Student: The target is the molybdopterin synthase sulfur carrier subunit from Bacillales: MESKIKVLCFADLGEKLGRSLEIPAETDLTAAELRQRVIKLYPQFQSDLQSCLIAVNQEYATGETMVNTGDEIAFIPPVSGG

The starting binder is a nanobody: QVQLQESGGGLVQPGGSLRLSCAASGFIFFIAGMSWVRQAPGEGREWVSYISPEGGDTYYADSVKGRFTIARDNVKNTLYLLMDSLKSDDTAVYYCARTSPFTDPRDIEDPRIVWGQGTQVTVSS

Where do they meet?

Tutor: Mostly along the target's strands, around hydrophobic L8, F10 and I76. Numbering is sequential along each chain, without an antibody scheme. Binder CDR1 lies against target Q58, Y60 and F10, CDR2 reaches F10 and R19, and CDR3 covers K6 to L8 and E72. Every structure and effect here comes from computational prediction rather than measurement.

Student: In the binder, E54 touches target F10, P101 touches L8, and P111 has no steady contact. With E54F/P101F/P111E, is predicted binding tightened or loosened?

Tutor: Greatly loosened, by the look of it. F54 still meets target F10, and F101 adds Q58, E72 and A74, but binder F27 and I31 lose Q58. The larger ring at 101 may disturb CDR1, though no mutation is isolated. The start remains our working design.

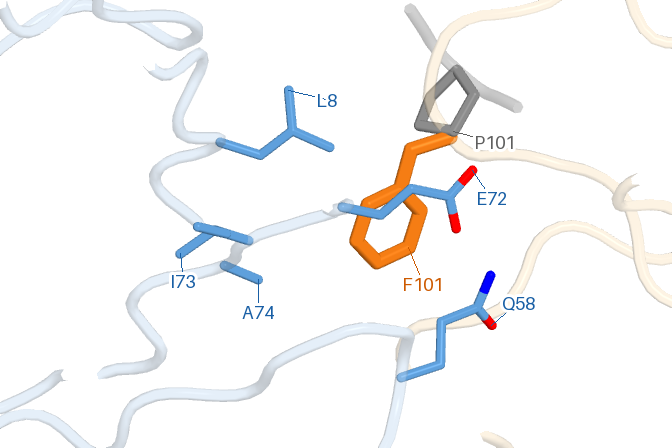
Binder P101F, with the old side chain gray and the new orange, beside target L8, Q58 and E72 in blue. Here and below, any dashes link polar atoms that lie close in one sampled model; the text follows the consensus of the predictions, so the two can differ.

Student: Binder I28 lies against target Q58, E59 and Y60, with a backbone hydrogen bond to Q58. F30 touches F10 and I76, and S52 grazes R19. Does I28R/F30N/S52N enhance modelled binding?

Tutor: No, it is sharply diminished, and the binder cannot be placed reliably. Making two hydrophobic contact residues polar may undermine CDR1.

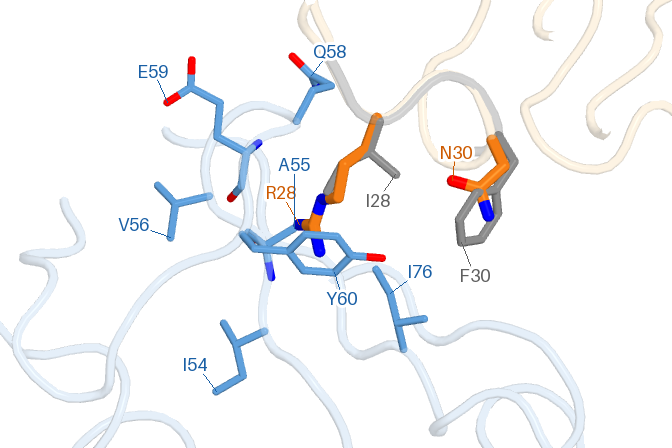
Binder I28R/F30N, overlaid on the earlier design's pose, near target Q58, Y60 and I76.

Student: Could P101F alone, replacing the proline on target L8, weaken the predicted interaction?

Tutor: Yes, it likely does. F101 keeps L8, adds E72 and I73, and forms a backbone hydrogen bond to E72. However, binder F27 loses target Q58 and F102 loses V7, so fitting the ring may cost contacts elsewhere.

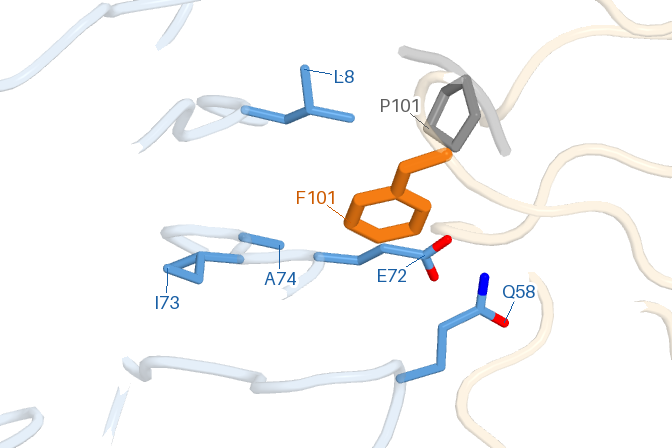
Binder P101F beside target L8, E72 and I73.

Student: T103, in CDR3, has no steady target contact. Does T103N weaken or strengthen the computed association?

Tutor: It strengthens it, so this becomes the working design. N103 has no steady partner either, and the contacts don't explain the gain.

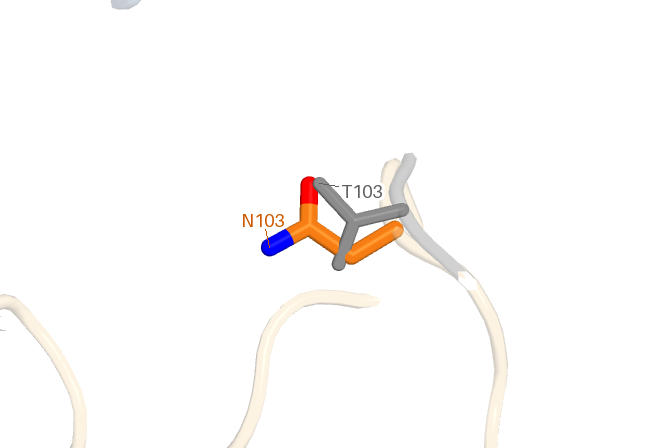
Binder T103N, with no target residue close enough to draw.

Student: Binder F30 and P53 sit at the target's F10 and I76 patch, while S100 hydrogen-bonds to E72. Is F30V/P53G/S100R a predicted gain-of-affinity mutant?

Tutor: No, expected affinity falls steeply, and no dependable pose emerges. Smaller side chains may leave the patch uncovered, and glycine may loosen CDR2.

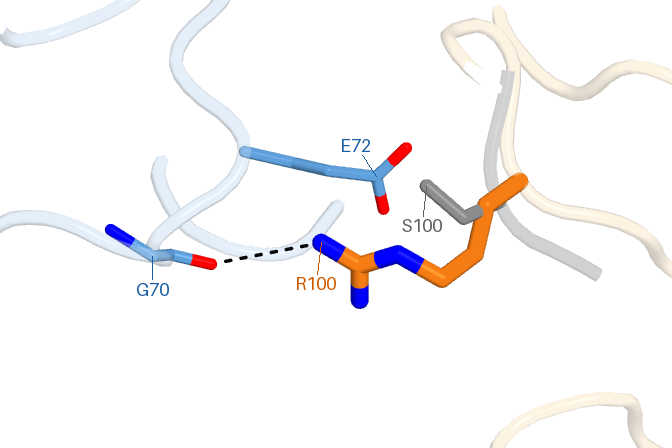
Binder S100R near target G70 and E72.

Student: With N103 in place, does P101F, at the target L8 contact, tighten or loosen modelled binding?

Tutor: It appears to loosen it greatly. F101 touches L8 and E72 and makes the backbone hydrogen bond to E72, so the contacts leave this drop unexplained.

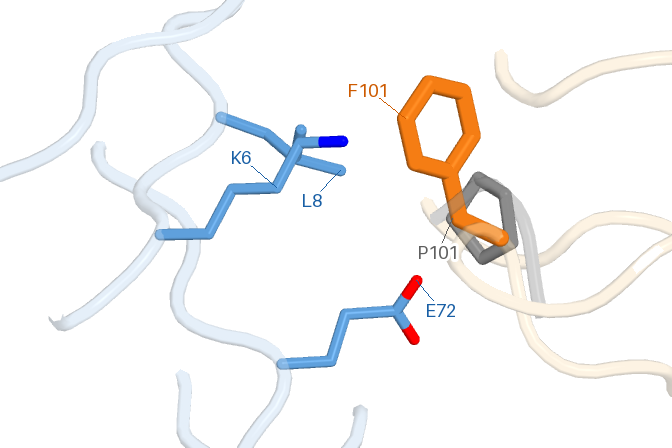
Binder P101F beside target K6, L8 and E72.

Student: Binder E54 rests on target F10, while G33 and G55 lack steady contacts. Is predicted binding enhanced by G33A/E54F/G55D?

Tutor: Yes, and all three enter the working design. F54 spans target L8, F10 and R19, and D55 brushes R19. A33 has no steady contact, and binder R98 loses Q58. A ring plausibly suits this hydrophobic patch, but E54F also appears in the first mutant, so it cannot take sole credit.

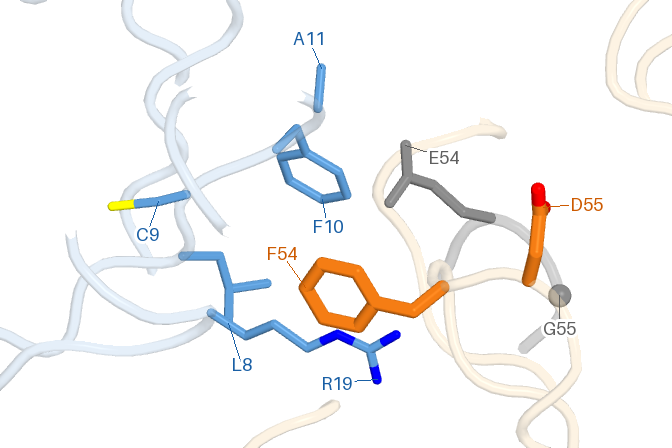
Binder E54F/G55D near target L8, F10 and R19.

Student: That F54 now covers target L8, F10 and R19. Binder I31 touches F10, Q58 and I76, and S100 bonds to E72. Could I31T/F54D/S100R weaken the computed interaction?

Tutor: Unlikely; it should stay similar, and the working design stands. T31 and D54 keep only F10, but R100 forms a salt bridge with E72 and a hydrogen bond to the G70 backbone. Binder F30, P53 and P101 gain target F10, L8 and E72 respectively. Gains may offset losses.

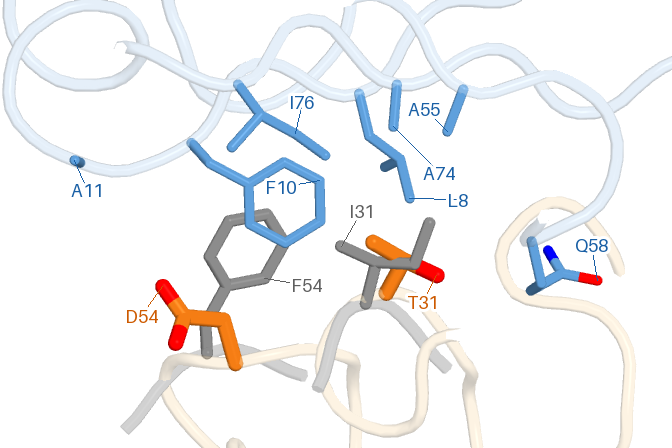
Binder I31T/F54D near target F10, Q58 and I76.

Student: Binder F27 touches target Q58, D57 forms a salt bridge with R19, and F102 covers K6, V7, L8 and E72. Does F27Y/D57W/F102Y weaken or strengthen the modelled association?

Tutor: It weakens it considerably. Y27 keeps Q58, W57 only grazes R19, and Y102 loses V7 while hydrogen-bonding to the I73 backbone. The lost charge pair or a shifted ring at 102 could be responsible.

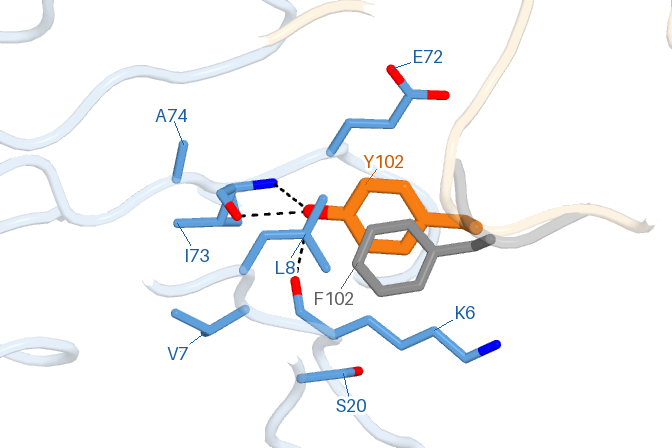
Binder F102Y beside target K6, V7, L8 and I73.

Student: Binder P101 touches target L8, D107 has no steady contact, and R112 hydrogen-bonds to the G70 backbone. Is P101F/D107T/R112Q expected to gain affinity?

Tutor: Yes, predicted affinity improves, and the working design takes all three. F101 keeps L8 and adds the backbone bond to E72. T107 and Q112 lack steady contacts, while binder R98 regains target Q58. Since P101F alone hurts earlier designs, its companions or the previously adopted mutations may help CDR3 accommodate it.

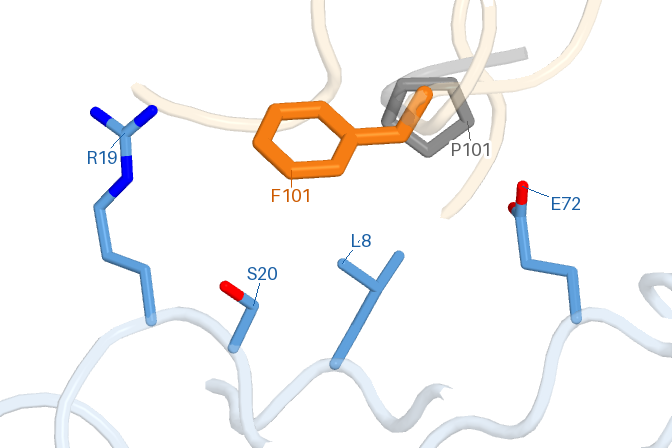
Binder P101F near target L8, S20 and E72.

Student: Binder F27 touches target Q58, I28 lies along Q58 to Y60, and S100 bonds to E72. With F27L/I28E/S100D, is computed binding tightened or loosened?

Tutor: Much loosened, it seems, with no trustworthy pose. The new carboxylates would sit near target E59 and E72, so charge repulsion is plausible.

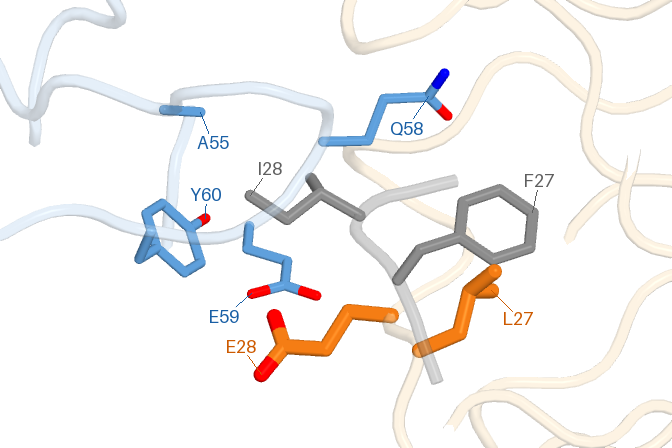
Binder F27L/I28E near target Q58, E59 and Y60.

Student: Binder I28 holds that same strand, I31 touches target F10, Q58 and I76, and F102 covers K6 to L8, S20 and E72. Does I28Q/I31T/F102M enhance predicted binding?

Tutor: No, it is greatly diminished, and the placement is uncertain. I31T is tolerated in an earlier combination, which casts suspicion on the other two, although compensation there could hide its cost.

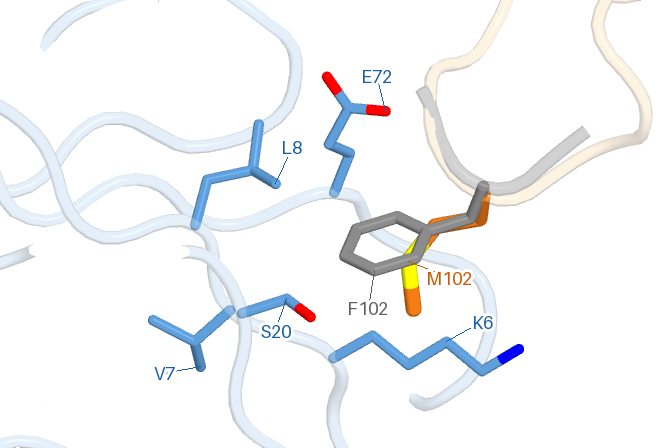
Binder F102M, overlaid on the earlier design's pose, near target K6, L8 and E72.

Student: Besides I28 on target Q58 to Y60, binder A32 grazes Q58, and F101 touches L8 and bonds to E72. Could I28W/A32N/F101K weaken the modelled interaction?

Tutor: Yes, probably severely, and no clear pose results. Tryptophan may be too bulky at 28, and lysine may suit target L8 poorly, but their effects cannot be separated.

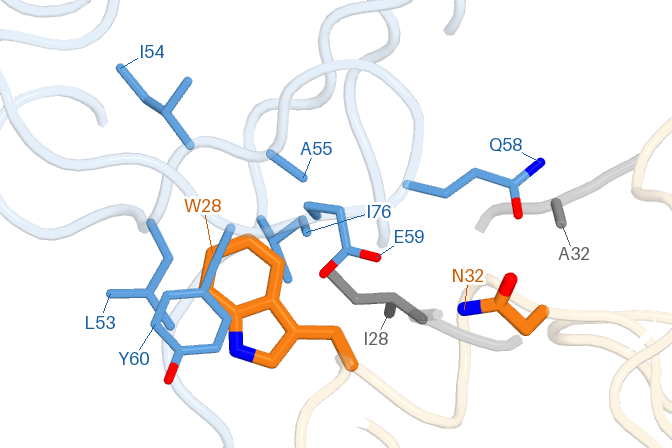
Binder I28W/A32N near target Q58, E59 and Y60.

Student: Binder F54 spans target L8, F10 and R19, F101 meets L8 and E72, and Q112 has no steady partner. Does F54I/F101A/Q112R weaken or strengthen the predicted association?

Tutor: Neither, so the working design stays. I54 and A101 preserve those contacts, and R112 recovers its bond to target G70, though binder F102 loses S20. Apparently neither 54 nor 101 needs a ring in this combination.

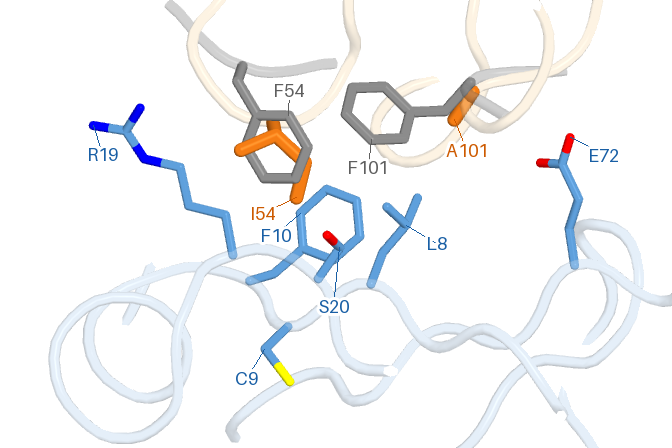
Binder F54I/F101A beside target L8, F10, R19 and E72.

Student: Binder F102 lies across target K6, V7, L8, S20 and E72. Is F102E a predicted gain-of-affinity mutation?

Tutor: No, it reduces computed affinity. E102 merely brushes K6, binder F54 loses target L8, and S100 loses its bond to E72. Glutamate probably cannot replace the ring's broad nonpolar surface, and E72 may repel it.

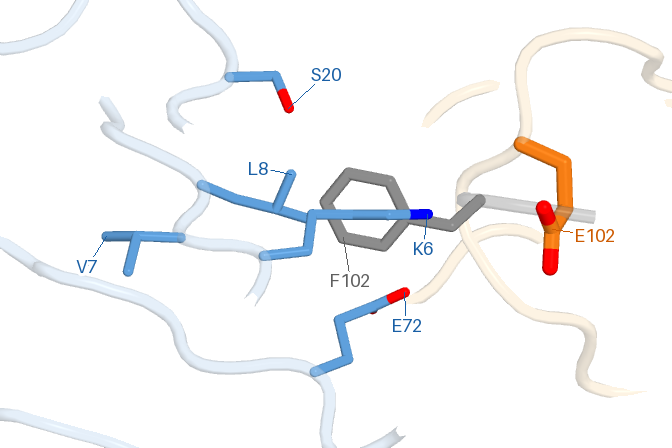
Binder F102E near target K6, L8 and E72.

Student: Binder I31 nestles among target F10, Q58 and I76. With I31Y, is modelled binding tightened or loosened?

Tutor: Loosened a great deal, by the look of it, with no reliable placement. A long ring ending in a hydroxyl probably overfills the space that isoleucine occupies.

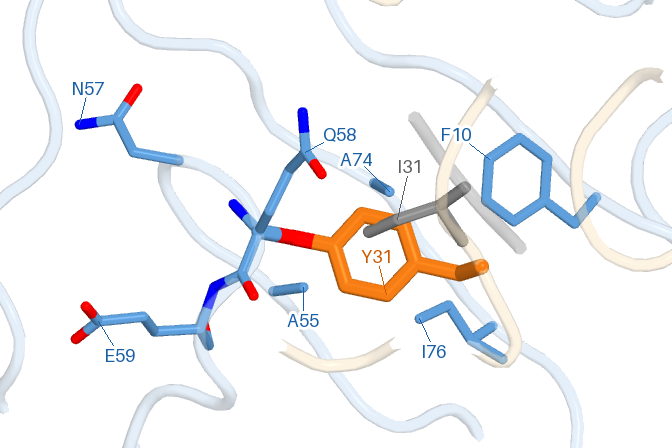
Binder I31Y near target F10, Q58 and I76.

Student: Which design comes out best overall?

Tutor: The one carrying G33A/E54F/G55D/P101F/T103N/D107T/R112Q, which has a confidently modelled interface and is predicted to bind far better than the start: QVQLQESGGGLVQPGGSLRLSCAASGFIFFIAAMSWVRQAPGEGREWVSYISPFDGDTYYADSVKGRFTIARDNVKNTLYLLMDSLKSDDTAVYYCARTSFFNDPRTIEDPQIVWGQGTQVTVSS

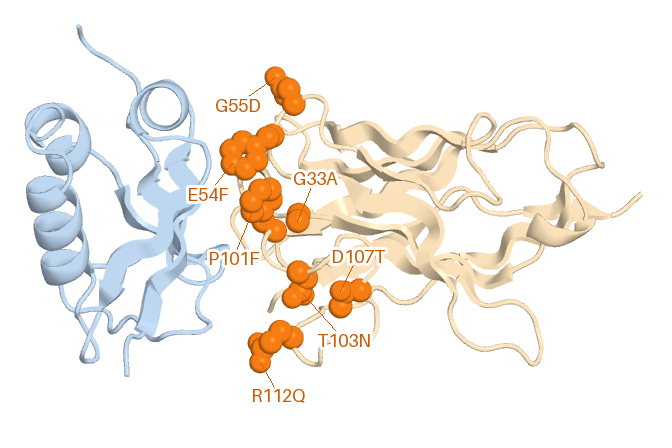
The final complex, with the target pale blue, the binder pale orange and side chains that differ from the start as orange spheres.

Student: What does this target want from a binder?

Tutor: The predictions favor hydrophobic cover over target L8, F10 and I76, edged with polar contacts. The clearest evidence is for a compact side chain at binder 31, where isoleucine beats tyrosine, and a nonpolar ring at 102, where phenylalanine beats glutamate.

Combined mutants suggest keeping binder I28 along target Q58 to Y60, F30 on I76, P53 on F10, and acidic D57 opposite R19. Binder 54 covers L8, F10 and R19 with either phenylalanine or isoleucine, and 100 engages E72 with serine or arginine. Position 101 depends on context, and its backbone bond to E72 needs no ring. Residues without steady contacts can matter too, as N103 shows.

The predictions argue against a bulky ring at 31 and an acid at 102, and more tentatively against polar or oversized replacements for I28, an acid at 100, and giving up the D57 salt bridge.